The target is CdiI C-terminal domain-containing protein, from Gammaproteobacteria.

Target sequence: MYKFNLTENGMGSIQIDDFKEFFESDLSYWSKEMYEAHWLKASEEVEAGNSVSFITSITEPDSSNFIRSWSCYSINGELIFQERILFLDDLESSFNLKEPHKNIESYESVSEDGDKISEWLTRA

Starting binder sequence: QRSKRRRELYPEFVGLFNEVDELAKKYNDEDVKEFKKEVKKGLKEAIQTPSKSDEEIEKIAEEFRMEFEEFKEKLKKKQ

Structure prediction before any mutation:
């Protein structure tokens, strides 16, 4: 099981089974309610079998260097979560504001330098 | 869970990246552009691949800051 939570002050958390991690959501662009609506939609896509990005912090994309997310990959009956930073100038196309959960990089288990990327698994 | 120290280092690292990006926009210098790529990689490592200790990440951030100050002095002299 997994769950996202966010307080009025922008303090967020993700729980994946026994694992819990905290993050800060910037509330200057998206409201708390916008993050929660995004996470609900992204969760619906995960239940449909799709890999998604759970965006945890975003500012205006046209004036931002990056966004923060937890990517969720649906692979072999498991959900694999990785904390990611997405640099907006590395995108081949504009950031998708209409479907923010689609702003996801391909799954990788190791970085280009061969270091293992931190990940957490749960059942789909 | 990520250590408290690493979470405190993240805002400093972000601040550095933003300053480097501004310098790269101001000057069309290939060495500054390459440095920006290295700082970007360091920030990704700090978030995504925490195989390095907090002390190693802190040292990396300090070394990037020192190198950035050298770039700023070098580019000021070219003006």
């Amino acid at each position: 099981m997994y769950k996202f939570n966010l307080t009025e002050n922008g303090m967020g958390s993700i729980q994946i089974d026994d694992f819990k991690e905290f993050f800060e959501s910037d509330l200057s662009y998206w409201s708390k309610e916008m993050y929660e609506a995004h996470w609900l939609k992204a969760s619906e896509e995960v239940e449909a079998g799709n890999s998604v990005s759970f965006i945890t912090s975003i500012t205006e994309p046209d004036s931002s260097n990056f966004i923060r997310s937890w990517s969720c990959y649906s692979i072999n009956g498991e959900l694999i979560f990785q904390e990611r930073i997405l640099f907006l100038d590395d995108l081949e196309s504009s950031f998708n504001l209409k479907e923010p959960h689609k702003n996801i990089e391909s799954y990788e288990s190791v970085s280009e330098d061969g270091d293992k990327i931190s990940e957490w698994l749960t059942r789909a | 869970q990520r250590s408290k120290r690493r979470r405190e280092l993240y805002p400093e690292f972000v601040g550095l990246f933003n300053e480097v990006d501004e310098l790269a926009k101001k000057y069309n210098d290939e060495d500054v552009k390459e440095f920006k790529k290295e700082v970007k990689k360091g920030l990704k490592e700090a978030i995504q691949t925490p195989s390095k200790s907090d002390e190693e990440i802190e040292k990396i951030a300090e070394e990037f800051r020192m190198e950035f100050e050298e770039f700023k002095e070098k580019l000021k002299k070219k003006q």

All structures and binding outcomes described here were computed; none was measured in an assay.

Step 1 combined three mutations in the starting design, which served as the first baseline: Asp21 to Ala, Lys41 to Arg and Ile47 to Val. Computed binding was essentially unchanged, so the baseline stayed as it was. Residue 21 lies on the binder's first helix, at the margin of the target's Asn65, and contact there was slight with either side chain. Residues 41 and 47 lie on the second helix. Position 41 only grazed the target's Glu112 and Asp113 before and after, while Val47 kept the contacts Ile47 had made with the target's Arg68, Glu83 and Ile85. The flat result probably reflects how little the contacts changed.

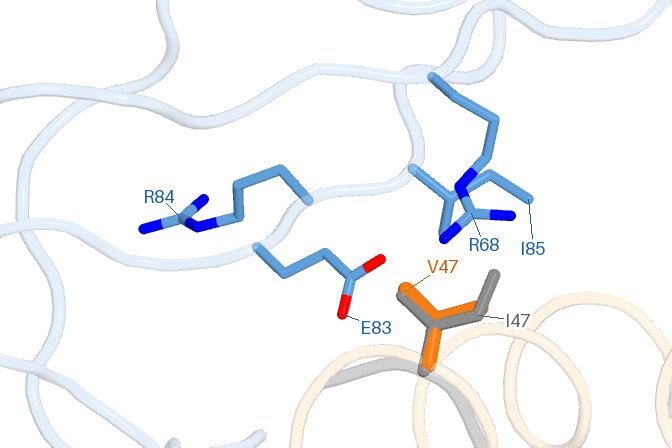
Close-up of Ile47 to Val, with the old side chain in gray, the new one in orange and the target's Arg68, Glu83, Arg84 and Ile85 in blue. Only one of the repeated predictions is pictured each time, with dashes for its possible hydrogen bonds; the text follows the consensus of the predictions, so the two can differ.

Step 2 paired Lys44 to Arg, on the second helix, with Thr49 to Asp, in the loop that follows it. The calculation disfavored the pair, and neither mutation was kept. Lys44 had packed against the target's Ile85 and Phe87; Arg44 kept only the Phe87 contact, though it added a salt bridge with the target's Asp90. Thr49 had rested on the target's Asp115, Lys116 and Ile117, whereas Asp49 placed a negative charge near the negative Asp115. That repulsion may have contributed. The neighboring Gln48 also lost its packing on the target's Arg84 and its side-chain hydrogen bond to the backbone of Ile85. The two mutations were not separated.

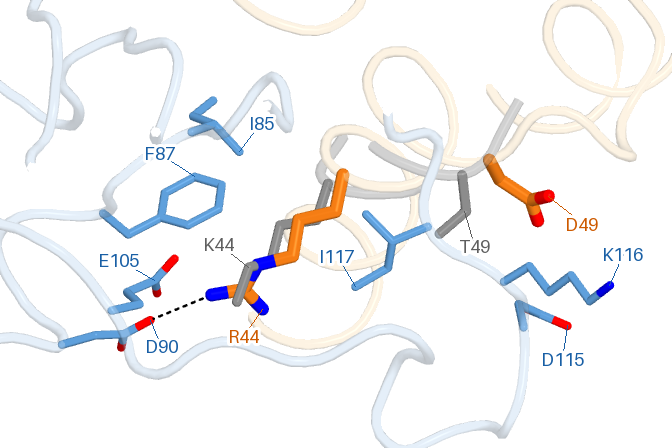
Close-up of Lys44 to Arg and Thr49 to Asp, with the target's Ile85, Phe87, Asp90, Glu105, Asp115, Lys116 and Ile117.

Step 3 applied Lys41 to Arg and Ile47 to Val, this time leaving Asp21 in place. Computed binding went up, and both mutations entered the baseline. Arg41 packed on the target's Glu112 and formed a salt bridge with it, where Lys41 had made only marginal contact. Val47 held the same three target residues as Ile47. Elsewhere, the binder's Glu45 gained a hydrogen bond to the target's Ser111, and its Lys52 a salt bridge with Asp115. The new pairings of opposite charges may account for part of the gain. The only difference in sequence from step 1 was residue 21, which suggests that Asp21 was worth keeping in this setting, although its faint contact with Asn65 does not show why.

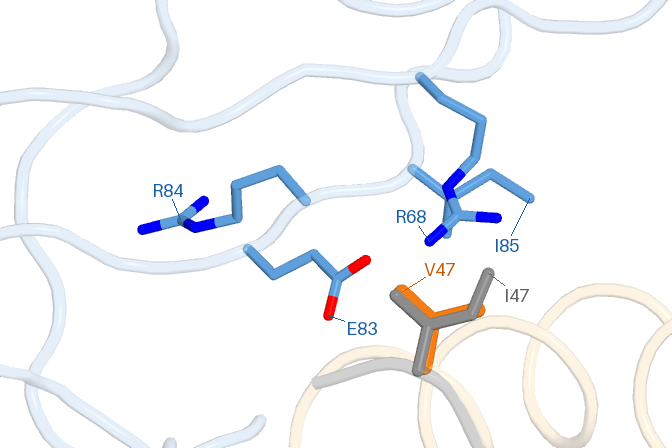
Close-up of Ile47 to Val, with the target's Arg68, Glu83, Arg84 and Ile85.

Step 4 changed two neighbors on the second helix, Leu43 to Tyr and Lys44 to Tyr. The model predicted much weaker binding, and the baseline was retained. Both original side chains had packed on the target's Ile85 and Phe87, a nonpolar patch on its strands. The model could not place either tyrosine with confidence, so no replacement contacts can be described. Tyrosine is much bulkier than leucine, and crowding is one possible reason, but the contacts neither confirm this nor divide the loss between the two positions.

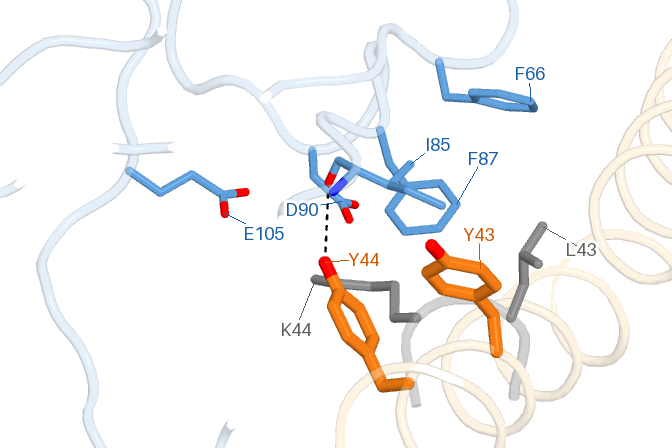
Close-up of Leu43 to Tyr and Lys44 to Tyr, with the target's Phe66, Ile85, Phe87, Asp90 and Glu105.

Step 5 brought together Arg7 to Lys on the first helix, Glu45 to Ile on the second, and Ser51 to Asp in the following loop. The model saw no real difference in binding, and none of the three was carried forward. Lys7 gained a salt bridge with the target's Glu21. Glu45 had hydrogen-bonded to Ser111 while sitting close to two residues of its own charge, Asp113 and Asp115; Ile45 instead packed on Asp115. Asp51 made no lasting contact. Other changes ran both ways: the binder's Lys36 gained a salt bridge with the target's Asp89, while Tyr10 lost its packing on Arg68. These gains and losses may have offset one another.

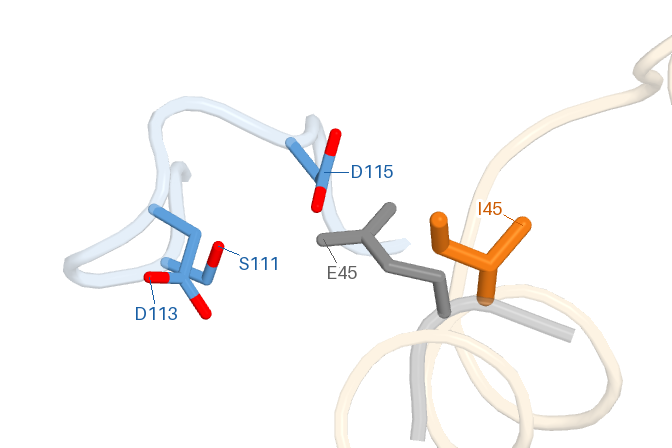
Close-up of Glu45 to Ile, with the target's Ser111, Asp113 and Asp115.

Step 6 joined Glu45 to Ile with two loop mutations, Thr49 to Asp and Pro50 to Lys. The design was predicted to bind more tightly, and all three mutations were carried forward. Ile45 packed on the target's Asp115, without the like charges that had surrounded Glu45. Asp49 now rested on Lys116. The largest change in contacts was at residue 50: proline had touched only Ser118, whereas Lys50 formed salt bridges with the target's Glu21 and Glu83, packed on Trp70, Glu83, Ser118 and Trp120, and made a backbone hydrogen bond to Ser118. A positive side chain between two glutamates is a plausible source of the gain, but the trial did not isolate it.

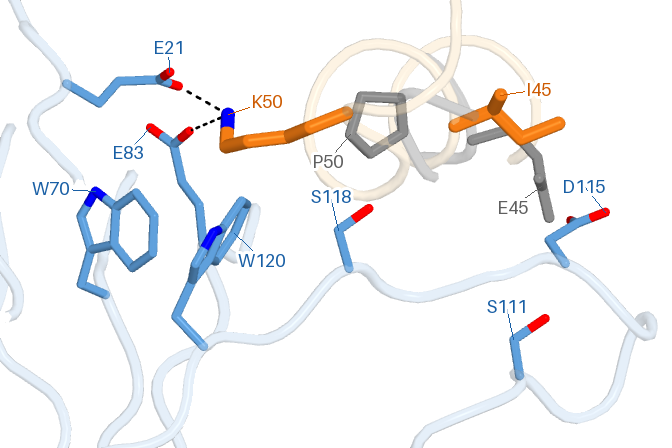
Close-up of Glu45 to Ile and Pro50 to Lys, with the target's Glu21, Trp70, Glu83, Ser111, Asp115, Ser118 and Trp120.

Step 7 tested Asp21 to Asn on the first helix and Lys36 to Arg on the second. Binding was predicted to stay about level, and the baseline did not move. Asn21 formed a hydrogen bond to the target's Asn65, which Asp21 had barely touched. Arg36 preserved the salt bridge that Lys36 had made with Asp89, as expected from their shared positive charge. The added hydrogen bond brought no visible benefit in the calculation.

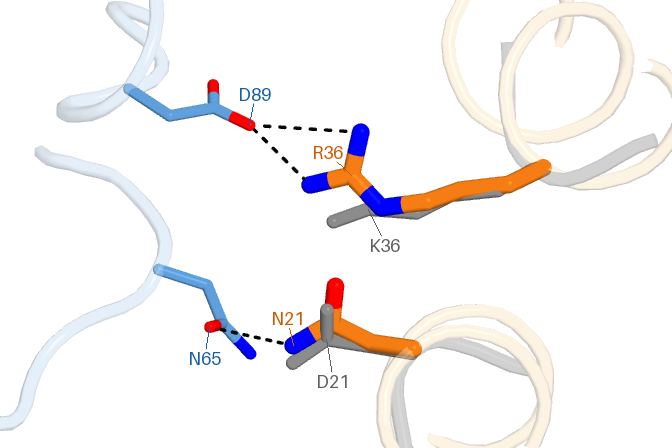
Close-up of Asp21 to Asn and Lys36 to Arg, with the target's Asn65 and Asp89.

Step 8 combined Tyr10 to Val on the first helix with Leu43 to Phe and Gln48 to Met on the second. The trio was predicted to weaken binding, so the baseline was unchanged. Val10 only grazed the target's Arg68, to which Tyr10 had hydrogen-bonded. Phe43 spread its contacts over Phe66, Ile85 and Phe87, where Leu43 had packed on Phe87 alone. Met48 kept the backbone pairing with Ser118 and the packing on Arg84, and it reached Ile117, but the side-chain hydrogen bond to the backbone of Ile85 disappeared. Losing that polar contact to a nonpolar side chain may have hurt; the share of each mutation is unknown.

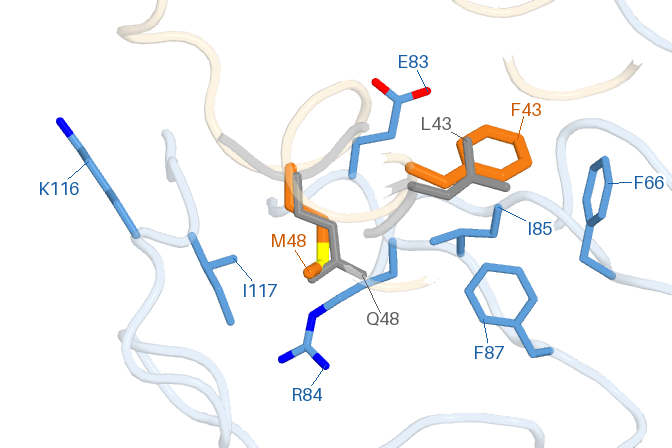
Close-up of Leu43 to Phe and Gln48 to Met, with the target's Phe66, Glu83, Arg84, Ile85, Phe87, Lys116 and Ile117.

Step 9 consisted of Tyr10 to Phe on the first helix, Tyr27 to His in a loop and Ala46 to Ile on the second helix. The new design was more likely to bind, by the model, and it became the baseline. Phe10 gave up the hydrogen bond to the target's Arg68 but packed on Phe66, Arg68 and Ile85. Residues 27 and 46 had no lasting target contact before or after. The broader nonpolar contact of Phe10 is therefore the likeliest visible reason, although effects of the other two on the binder itself cannot be excluded. The binder's Ser3 also gained a hydrogen bond to Glu21, and Ser51 packed on Lys116.

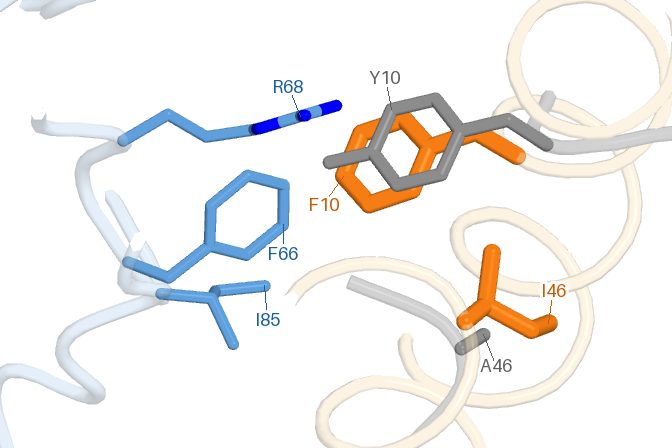
Close-up of Tyr10 to Phe and Ala46 to Ile, with the target's Phe66, Arg68 and Ile85.

Step 10 introduced Glu19 to Gly and Asp21 to Ala on the first helix, with Ser51 to Asp in the loop after the second. The calculation neither favored nor disfavored the set, and the baseline stood. Residue 19 did not touch the target in either form. Ala21 removed a negative charge that had sat near the target's Asp89, and Asp51 added a salt bridge with Lys116 to the packing Ser51 already made. Against these apparent improvements, Ser3 lost its hydrogen bond to Glu21, which may have helped to cancel them.

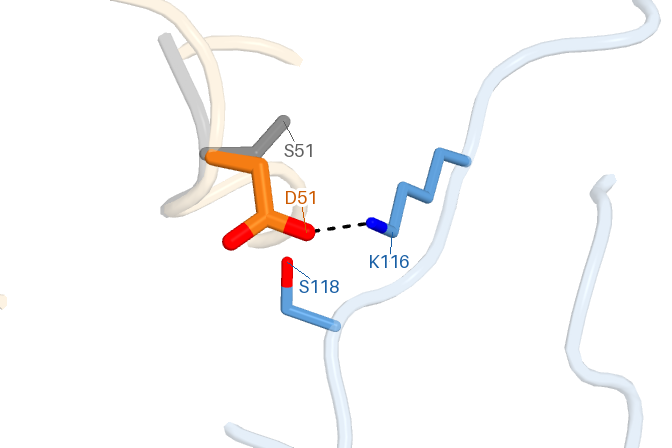
Close-up of Ser51 to Asp, with the target's Lys116 and Ser118.

Step 11 placed Val14 to Ile and Asp21 to Pro on the first helix and Leu43 to Phe on the second. Computed binding went down sharply, and the baseline was kept. Ile14 packed on the target's Phe66 just as Val14 had, and Phe43 touched Phe66, Ile85 and Phe87 rather than Phe87 alone. Pro21 had no lasting target contact. Since the contacts at 14 and 43 were kept or widened, they do not explain so large a loss. Proline fits poorly within a helix, so a disturbed first helix is a reasonable suspicion, but only that.

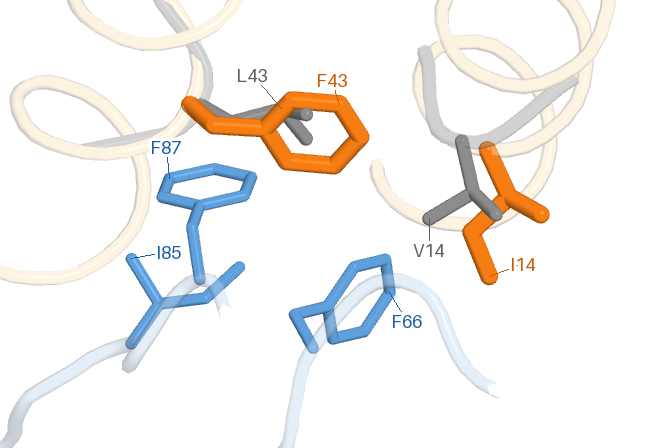
Close-up of Val14 to Ile and Leu43 to Phe, with the target's Phe66, Ile85 and Phe87.

Step 12 changed Arg41 to Trp and Lys44 to Ser on the second helix, and Asp49 to Lys in the loop. The combination was less likely to bind, by the model, and was dropped. Arg41 had bonded through its side chain to the backbone of the target's Asp113 and formed a salt bridge with Asp115; Trp41 retained only a hydrogen bond to Asp113. Ser44 barely reached Ile85 and Phe87, against which Lys44 had packed. Lys49 gained a salt bridge with Asp113 and a hydrogen bond to Ser111, yet the total still fell. The loss of charge at 41 and of side-chain length at 44 may have outweighed the gain at 49.

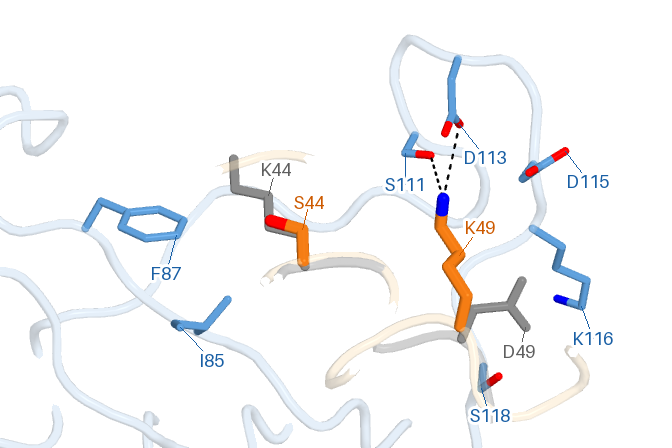
Close-up of Lys44 to Ser and Asp49 to Lys, with the target's Ile85, Phe87, Ser111, Asp113, Asp115, Lys116 and Ser118.

Step 13 tried Phe17 to Leu on the first helix together with Asp54 to Glu on the third. Predicted binding held steady, and the baseline was not replaced. Leu17 packed on the target's Asn65 and Phe87, as Phe17 had; both side chains are nonpolar, which probably explains the tolerance. Residue 54 had no lasting contact in either form, and its negative charge was conserved.

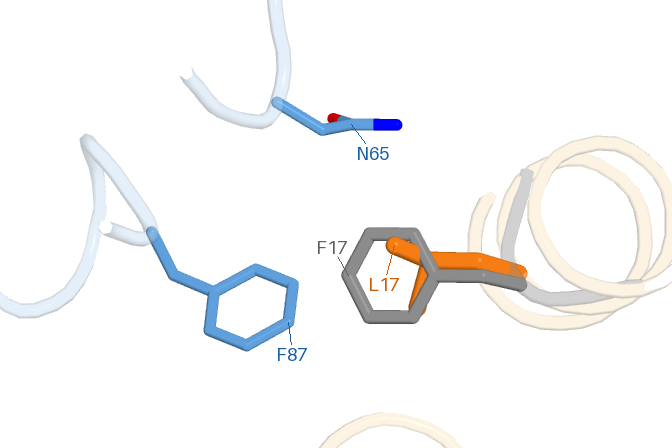
Close-up of Phe17 to Leu, with the target's Asn65 and Phe87.

Step 14 put Lys36 to Pro and Val47 to Ile on the second helix alongside Lys50 to Arg in the loop. The model gave no meaningful change, and the baseline remained. Pro36 lost the salt bridge with the target's Asp89. Ile47 matched Val47 contact for contact, on Arg68, Glu83, Arg84 and Ile85. Arg50 kept the salt bridges with Glu21 and Glu83 and the backbone hydrogen bond to Ser118, but no longer packed on Trp70. Retaining the positive charge at 50 probably helped to hold binding level.

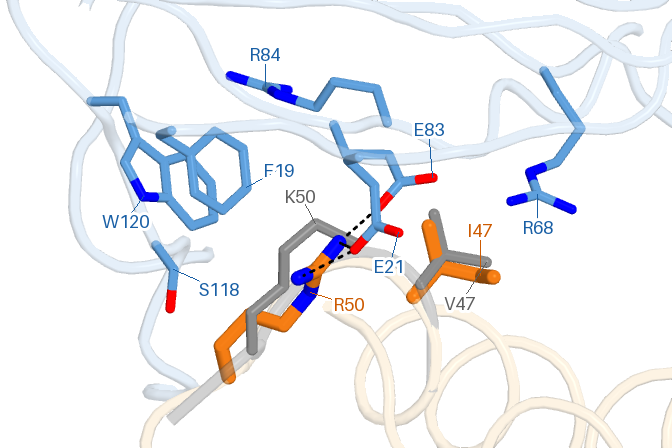
Close-up of Val47 to Ile and Lys50 to Arg, with the target's Phe19, Glu21, Arg68, Glu83, Arg84, Ser118 and Trp120.

Step 15 paired two first-helix mutations, Arg7 to Lys and Phe17 to Leu. Computed binding barely moved, and neither was adopted. Residue 7 made only marginal contact, with the target's Phe22 as arginine and with Glu24 as lysine. Leu17 once more covered Asn65 and Phe87. Nearby, the binder's Arg2 gained a backbone hydrogen bond to Glu21 while Ser3 lost its own bond to that residue, an exchange consistent with the level result.

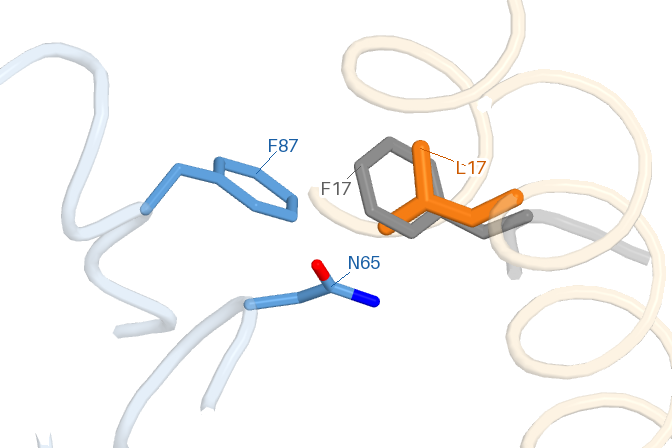
Close-up of Phe17 to Leu, with the target's Asn65 and Phe87.

Step 16 took Asn18 to Lys on the first helix and Asp49 to Pro and Lys50 to Asp in the loop. Binding was predicted to be far weaker, and the baseline held. Lys18 barely touched the target's Asn65, to which Asn18 had hydrogen-bonded. Pro49 shifted from Lys116 to Trp120. Asp50 kept only a hydrogen bond to Ser118, losing both salt bridges and the packing on Trp70, Glu83 and Trp120. Reversing the charge beside Glu21 and Glu83 is a likely contributor, though the three mutations were not tested apart.

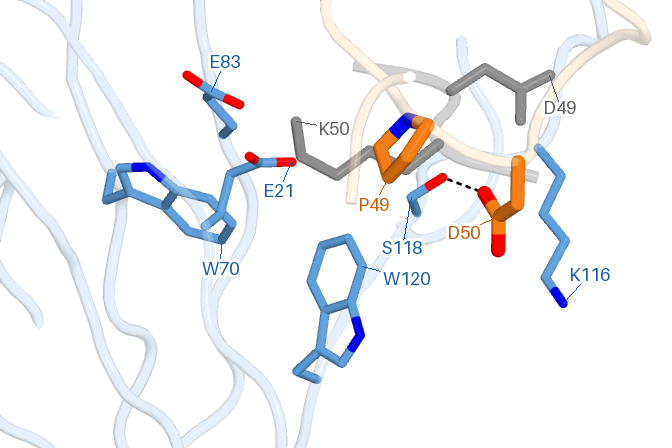
Close-up of Asp49 to Pro and Lys50 to Asp, with the target's Glu21, Trp70, Glu83, Lys116, Ser118 and Trp120.

The best design overall was the one from step 9, and it was predicted to bind far better than the starting design. It carries Tyr10 to Phe, Tyr27 to His, Lys41 to Arg, Glu45 to Ile, Ala46 to Ile, Ile47 to Val, Thr49 to Asp and Pro50 to Lys.

Final binder sequence: QRSKRRRELFPEFVGLFNEVDELAKKHNDEDVKEFKKEVKRGLKIIVQDKSKSDEEIEKIAEEFRMEFEEFKEKLKKKQ

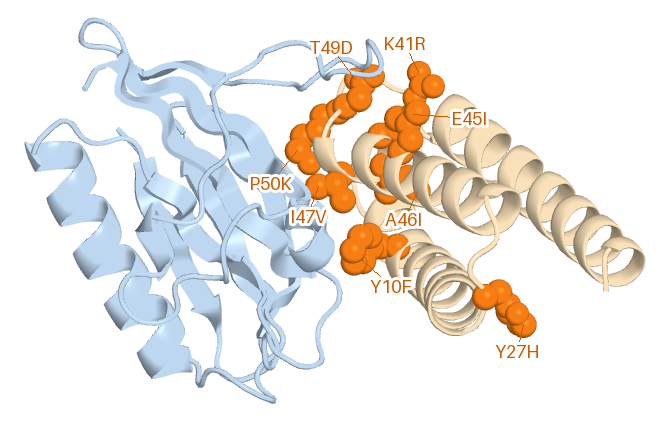
The whole final complex, with the target in pale blue, the binder in pale orange and the side chains that differ from the start as orange spheres.

The predictions favor a binder that covers the target's nonpolar strand patch, Phe66, Ile85 and Phe87, and surrounds it with matched charges. On the first helix, position 10 appears to want an aromatic side chain, with Phe preferred; Val appeared there only in a weaker combination. Position 17 accepts Phe or Leu. On the second helix, Leu43 and Lys44 are best left alone: every replacement tried at either one came in a losing combination, though never by itself. Position 47 takes Val or Ile equally well, and Gln48 is worth keeping for its hydrogen bond to the backbone of Ile85.

Charge matters most clearly at position 50, where Lys or Arg can pair with the target's Glu21 and Glu83, and where Asp is best avoided. Arg41 suits the acidic stretch around Asp113 and Asp115. Lys40 pairs with Asp89 and Asp90 but was never varied. A positive charge at 36 can also pair with Asp89, yet it seems dispensable, since Pro there left predicted binding level. Position 49 is less settled: Asp appeared in both a losing and a winning combination, and Lys and Pro only in losing ones.

At position 21, Asn and Ala were tolerated in some combinations, while Pro coincided with a large predicted loss and is a poor choice within that helix. Asn18, which hydrogen-bonds to Asn65, is a sensible residue to keep. Most of these lessons come from mutations made together, so they are best read as leanings of the model.